# A helical minibinder against a DUF1441 family protein, mutation by mutation

Our target is a DUF1441 family protein from Geminicoccus: MSRTSWSINALATEFQLDRRTVGKRLEGVVPVDLGPDGSPRWSMVDAAPALLNPREPRSAPTRPPPEGAEILTKIPNDVQAGFVIALLDLMTNGKPYIGGALMASGLSLEQAKRGAAHVHVALMSFADRAARNLGIPPWVQQEEPSWIPVDKIQEPDWKGLAAFAKQERAKAAPKVA

We start from this 63-residue minibinder: MMTREEMLEALRELLIEAESFSGRLRERIKRYIEYALTFEDDRELRYGLKFAKFVINFFKERM

Folding the sequences together gives this model.
């Protein structure tokens, strides 16, 4: 079983530090979960930098993550249900909007249908990641889309994307059948 | 890996299973499954089946 959240005791053992030291170094690091007893639990990604490099200026481990981390630790069931209902509506009704936007950008009907299907799959993958951040169990095995390696993108190549879009627009024929 | 025919059959079974819900939740789940049955792209269909299973299980566990 892979461990997704770590107690102070588990982190102390893993890093060969006493519990008091671990507790001090994790001050300001936002927990991702609570144990059965209500004690805080951290992800290794957030905890390890604070435990290994306790004096880094402006370290990400000493700052709370964006507001999403607080959401992850306190999401009630009816907020989770609301998120799933919103996804259901998006997945049911959103694809025609995507297809329509693609046609408005100059793509043919066939191009827009194909593109909308690809975007739909990418949005399902993104929604699965977003659901995990809300504490909802994953429902999609991670597969790289054939056109975008979404799991490797931390900062998109905006210049390359713009150049690609310009080339595709130059190739598109503005035709009505 | 499931064939397209197997995925469509699984979706049809989920459509029957969706009848166990009531009200607007049932209608929304059924509408998505009926929509997923029209997907022409096999990858989109595979993801649609996974999502439909997830939605049904998610709400069954909370009922």
């Amino acid at each position: 079983m892979s461990r997704t959240s770590w107690s102070i005791n588990a982190l102390a053992t893993e890093f060969q530090l006493d519990r008091r030291t671990v507790g001090k170094r994790l001050e300001g690091v936002v927990p991702v979960d609570l144990g059965p007893d209500g004690s805080p639990r951290w992800s290794m990604v957030d905890a390890a930098p604070a435990l290994l490099n306790p004096r880094e200026p402006r370290s990400a481990p000493t700052r709370p993550p964006p507001e999403g981390a607080e959401i992850l630790t306190k999401i009630p069931n009816d907020v989770q249900a609301g998120f799933v209902i919103a996804l259901l509506d998006l997945m049911t009704n959103g694809k025609p909007y995507i297809g329509g936007a693609l046609m408005a950008s100059g793509l043919s009907l066939e191009q827009a249908k194909r593109g909308a299907a690809h975007v739909h799959v990418a949005l399902m993958s993104f929604a699965d990641r977003a659901a995990r951040n809300l504490g909802i169990p994953p429902w999609v095995q991670q597969e790289e889309p054939s056109w975008i390696p979404v799991d490797k993108i931390q900062e998109p190549d905006w210049k390359g994307l713009a150049a690609f879009a310009k080339q595709e627009r130059a190739k598109a024929a503005p035709k009505v059948a | 890996m499931m064939t397209r025919e197997e995925m469509l059959e699984a979706l049809r079974e989920l459509l029957i299973e969706a009848e166990s819900f009531s009200g607007r939740l049932r209608e929304r789940i059924k509408r998505y499954i009926e929509y997923a049955l029209t997907f022409e792209d096999d990858r989109e269909l595979r993801y649609g089946l996974k999502f439909a299973k997830f939605v049904i299980n998610f709400f069954k566990e909370r009922m």

Let's look at the site. Target helices present a nonpolar stretch, including V84, L88 and M91, with K95, H120 and V121 further along and a loop around W139 alongside. The binder faces this surface with its second and third helices.

Every structure and effect here comes from computer prediction, with nothing measured. We compare each mutant with the parent sequence, meaning the best design so far.

## S20A/Y32F/K50F

With S20A/Y32F/K50F, the binder is predicted to grip better. On helix 2, F32 keeps the tyrosine's contacts with target L88, M91 and T92. On helix 3, F50 packs against target W139 and E144, where lysine only grazed the loop. Position 20 makes no steady contact. Extra nonpolar packing may help, but we cannot divide the credit. All three mutations carry forward.

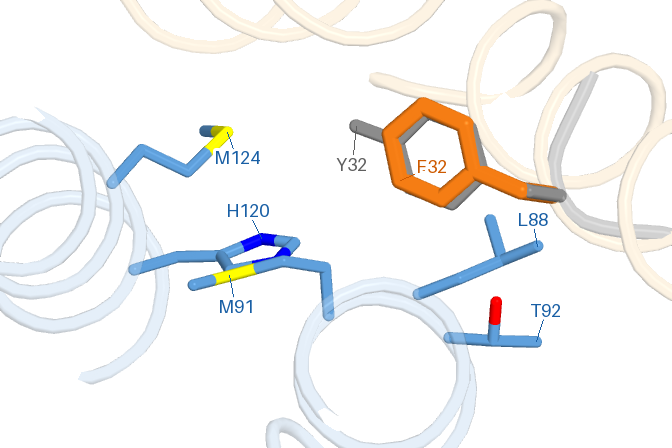
Y32F, with the old side chain gray, the new one orange, and target residues including L88, M91 and T92 blue. In every panel, a dashed line is a polar contact in that particular model; some don't hold up in repeat predictions, and the text doesn't count them.

## F32M/Y35W/R46Y/F58W

For F32M/Y35W/R46Y/F58W, the prediction is greatly weakened binding. In the parent sequence, binder F58 sits against target Q80, A81, V84 and I136, and binder R46 pairs with target E144. Tryptophan might crowd the first site, and tyrosine lacks arginine's charge, but we have no reliable pose to check.

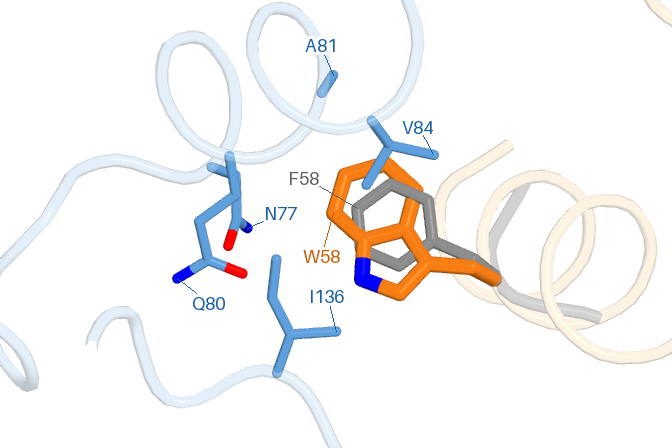
F58W laid onto the parent pose, near target Q80, A81, V84 and I136.

## R43V/R46K/F51W/F59V

With R43V/R46K/F51W/F59V in place, we expect far worse binding, and the binder's placement is uncertain. Tryptophan may overfill the space binder F51 occupies among target L87, L88, M91 and W139. Valine, replacing binder F59, may fall short of target A81, V84 and I85.

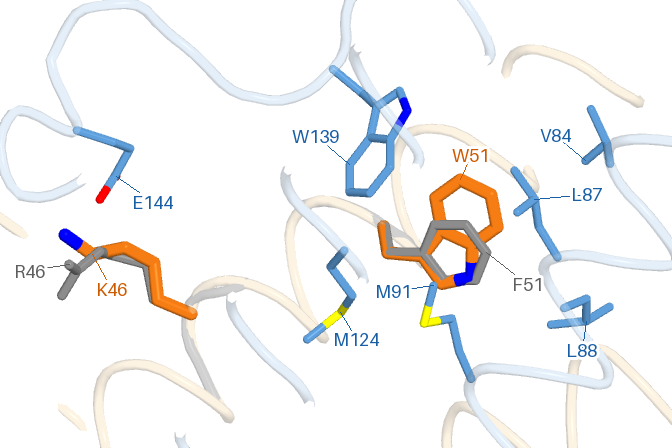
F51W and R46K laid onto the parent pose, with target L88, M91, W139 and E144.

## Y47K

The computed outcome of Y47K is a loss of binding. This helix 3 tyrosine spans target V121, M124, S125, V140 and E144, whereas lysine keeps only M124. Binder R46 and F50 also lose target E144. A broad ring seems better suited to bridging the target's helix and loop.

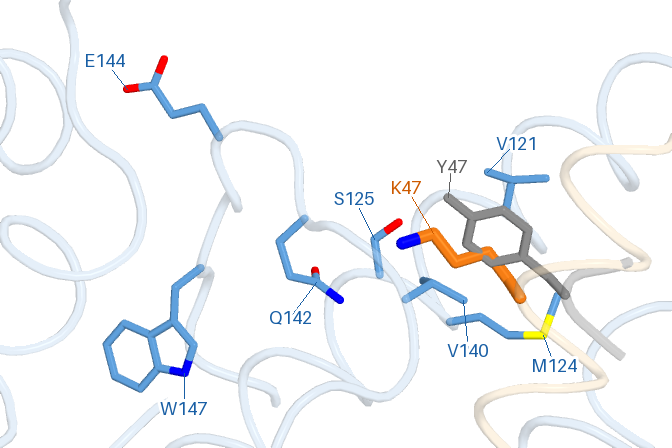
Y47K among target V121, M124, S125, V140 and E144.

## E44R

As a variant of the parent sequence, E44R is a far weaker binder in the prediction, with no dependable pose. Binder E44, on helix 3, forms a salt bridge with target K95 and a hydrogen bond to H120. Reversing its charge probably turns attraction to that lysine into repulsion.

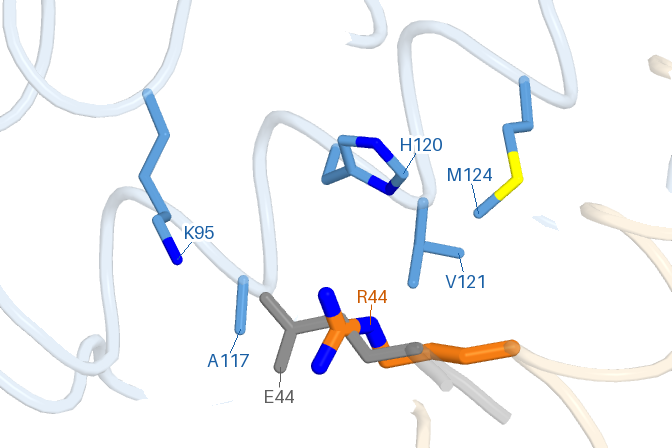
E44R beside target K95, A117, H120 and V121.

## R31H/F32Y/E44L/F58M

R31H/F32Y/E44L/F58M sharply weakens predicted binding and leaves the pose unresolved. Leucine cannot reproduce the polar bonds of binder E44, and histidine may miss target N93, which binder R31 reaches with a hydrogen bond. Any of the four mutations could contribute.

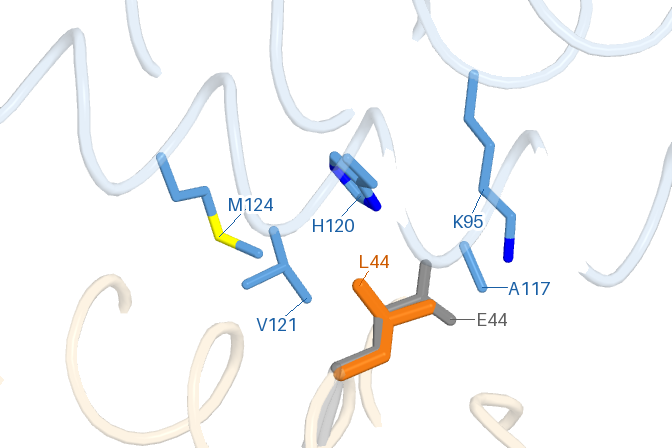
E44L laid onto the parent pose, near target K95 and H120.

## F51L

With F51L, the modelled grip is worse. Leucine retains target M91 and W139 and picks up M124, but gives up L87 and L88. Binder R28 loses target L88 too. The larger phenylalanine apparently fills this nonpolar patch more completely.

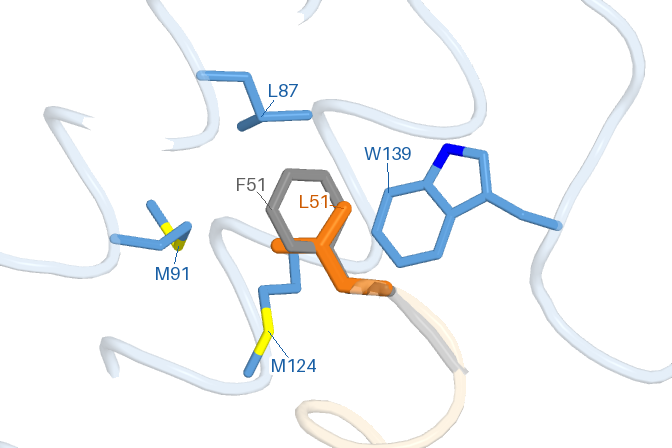
F51L, with the old binder laid onto the new pose, near target L87, M91, M124 and W139.

## E44Y

For E44Y, the computed verdict is much weaker binding. Tyrosine still hydrogen-bonds to target H120 and adds packing against M124, I148 and I153, but the bridge to K95 disappears. Binder F39, R43 and R46 also shed contacts. The new packing seems a poor substitute for the negative charge.

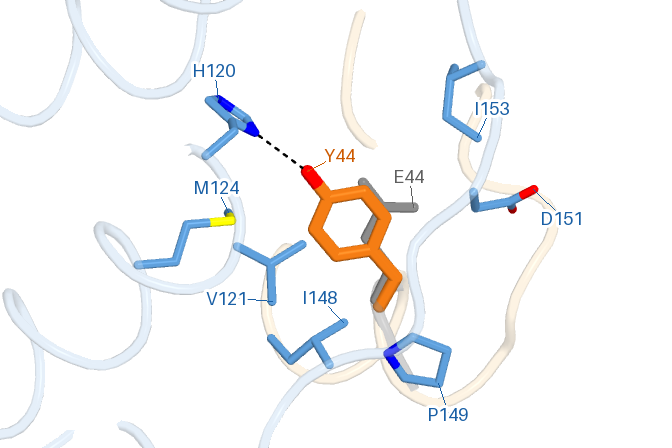
E44Y, with the old binder laid onto the new pose, near target H120, M124, I148 and I153.

## F50Q

With F50Q in place, we expect better binding. Phenylalanine lies against target W139 and E144, while glutamine hydrogen-bonds to the target's Q141 backbone and to Q142. These bonds to the loop plausibly outweigh the lost packing and the lost salt bridge between binder R46 and target E144. F50Q joins the parent sequence.

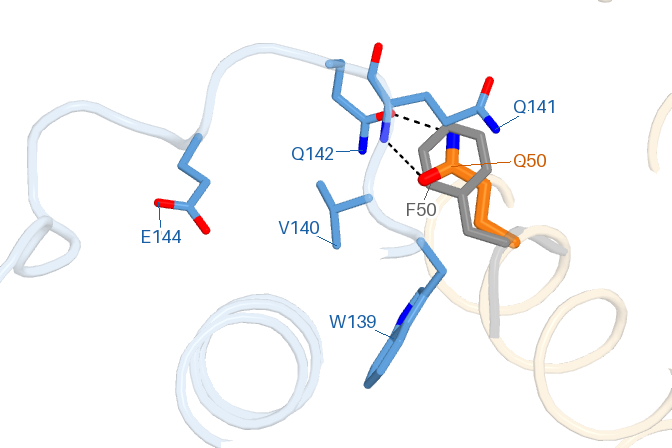
F50Q beside target W139, Q141, Q142 and E144.

## Q50A

The predicted outcome of Q50A is a loss of binding. Alanine touches target W139, but its methyl group cannot hydrogen-bond to Q141 or Q142. That supports the idea that reaching further along this loop is useful.

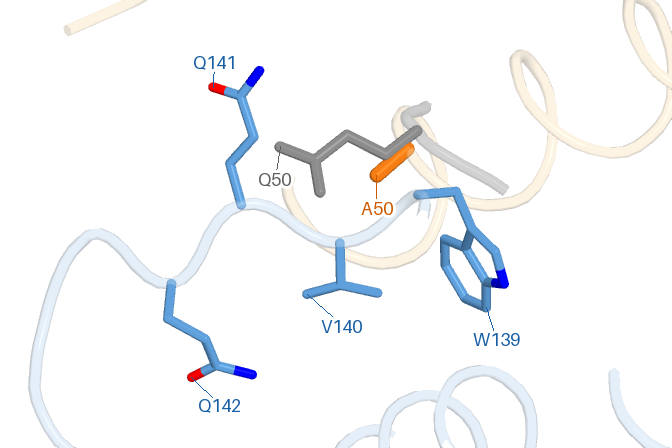
Q50A beside target W139, Q141 and Q142.

## R28A/F51L/F58V

Against the parent sequence, R28A/F51L/F58V is modelled as a far weaker binder, without a trustworthy pose. All three side chains shrink. Alanine cannot keep binder R28's salt bridge to target D89, and losing both rings probably leaves nonpolar surface uncovered.

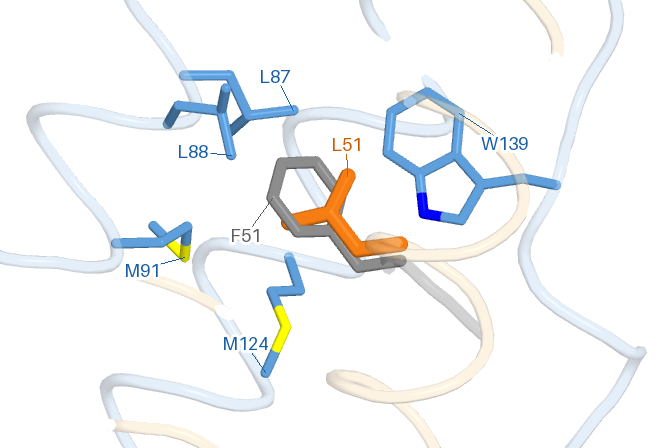
F51L among target L87, L88, M91 and W139.

## R28W/E40Y/R43L/F51I

R28W/E40Y/R43L/F51I severely weakens computed binding. Again the binder loses the charge facing target D89 and the ring facing target L87 and L88. These are plausible causes, though no convincing complex emerges to show it.

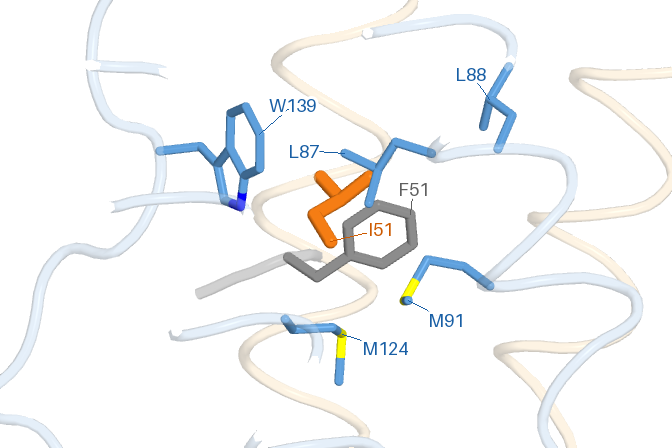
F51I among target L87, L88, M91 and W139.

## I29M

With I29M, the predicted grip is about the same. Either side chain only brushes target L88 from helix 2, which may explain the indifference, although binder R31 stops packing against target T92. We keep isoleucine.

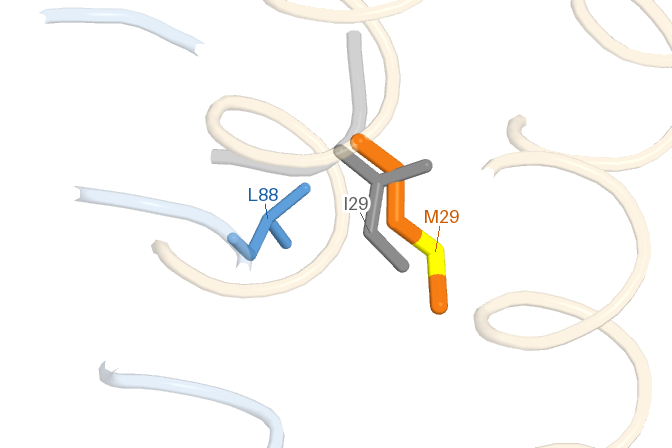
I29M near target L88.

## R43L/Q50K/F54Y/V55R

For R43L/Q50K/F54Y/V55R, the prediction is much weaker binding, with no settled pose. Binder V55 rests against target L88, so arginine would bring a long, charged side chain to a greasy spot. The hydrogen bonds from binder Q50 are also at risk.

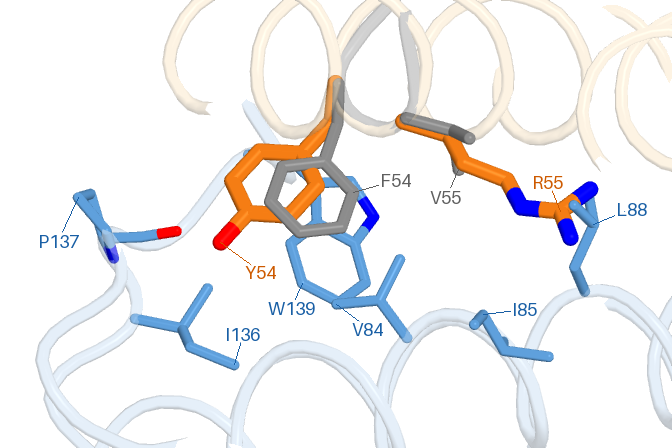
F54Y and V55R laid onto the parent pose, near target V84, L88, I136 and W139.

## E44D/Y47E/F59E

With E44D/Y47E/F59E in place, we expect far worse binding and cannot place the binder reliably. Aspartate keeps the charge but may be too short for target K95. The glutamates replace rings that cover largely nonpolar surface, including target V121, M124, V84 and I85.

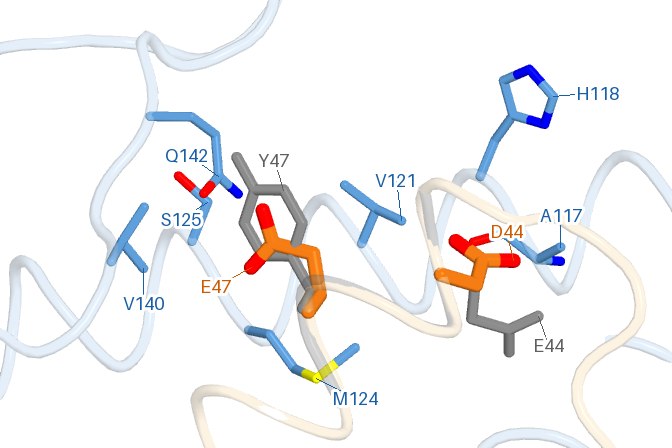
Y47E and E44D laid onto the parent pose, near target A117, V121, M124 and V140.

## E40L/R43I/Y47E/V55L

The modelled outcome of E40L/R43I/Y47E/V55L is a large loss of binding. Binder I43 shifts to target A117 and H118, and binder L55 stays against target L88. Binder E47, however, keeps only target V121, and binder Q50 releases target Q141. A looser hold on the loop may explain the loss, though no mutation is isolated.

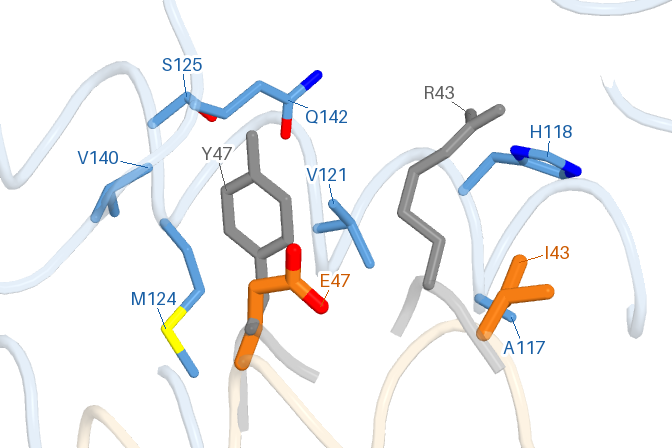
Y47E and R43I with target A117, H118, V121 and M124.

## S22K/R28K/Q50W/F54M

As a variant of the parent sequence, S22K/R28K/Q50W/F54M is predicted to be a stronger binder. W50 trades glutamine's hydrogen bonds for packing across target W139, V140 and Q141. Binder K28 preserves the bridge to target D89. Binder M54 keeps target W139 but loses V84 and I136, while binder K22, in a loop, has no steady partner. Tryptophan's broad face may help, but the mutations arrive together, and all four carry forward.

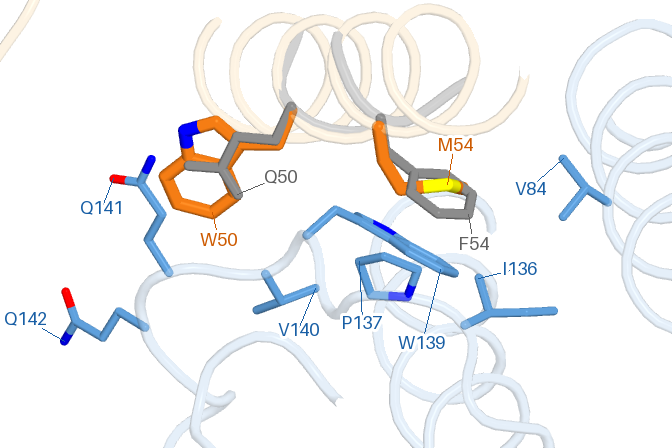
Q50W and F54M with target V84, I136, W139, V140 and Q141.

## L25I/R31I/E40F/R43H

L25I/R31I/E40F/R43H greatly weakens predicted binding. Binder I25 and F40 gain packing against target I85 and H120, respectively. Yet replacing the arginines removes a hydrogen bond to target N93 and a salt bridge to target E144, and binder K28, F32 and F39 lose contacts. The added nonpolar surface apparently cannot compensate.

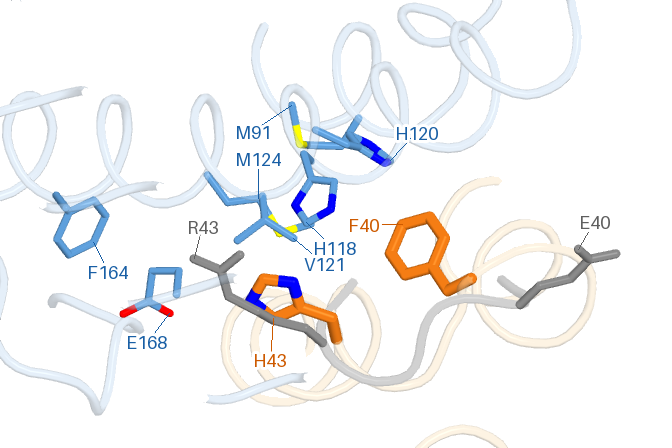
R43H and E40F with target H118, H120 and V121.

## What this target wants

The best design carries S20A/S22K/R28K/Y32F/K50W/F54M and is predicted to bind far better than the start, with a confidently modelled interface.

Here is its sequence: MMTREEMLEALRELLIEAEAFKGRLREKIKRFIEYALTFEDDRELRYGLWFAKMVINFFKERM

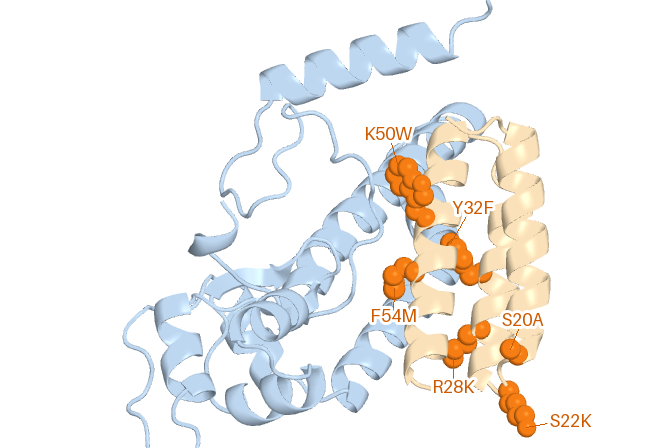
The final complex, with the target pale blue, the binder pale orange, and side chains that differ from the start as orange spheres.

So what should we take away? The predictions favor a helix 3 with glutamate at 44, facing target K95 and H120, tyrosine at 47, bridging helix and loop, and phenylalanine at 51, filling the nonpolar patch. Single mutations support each of these. At binder position 50, they favor a side chain that reaches target Q141, whether hydrogen-bonding glutamine or, alongside other mutations, tryptophan.

With less certainty, because the evidence comes from combined mutations, they favor keeping binder F58 and F59 over target V84, a positive charge at 28 opposite target D89, and the binder's arginines at 31 and 43. They argue against removing the charge at 44, shrinking the ring at 51, or putting charged side chains at 47, 55 or 59.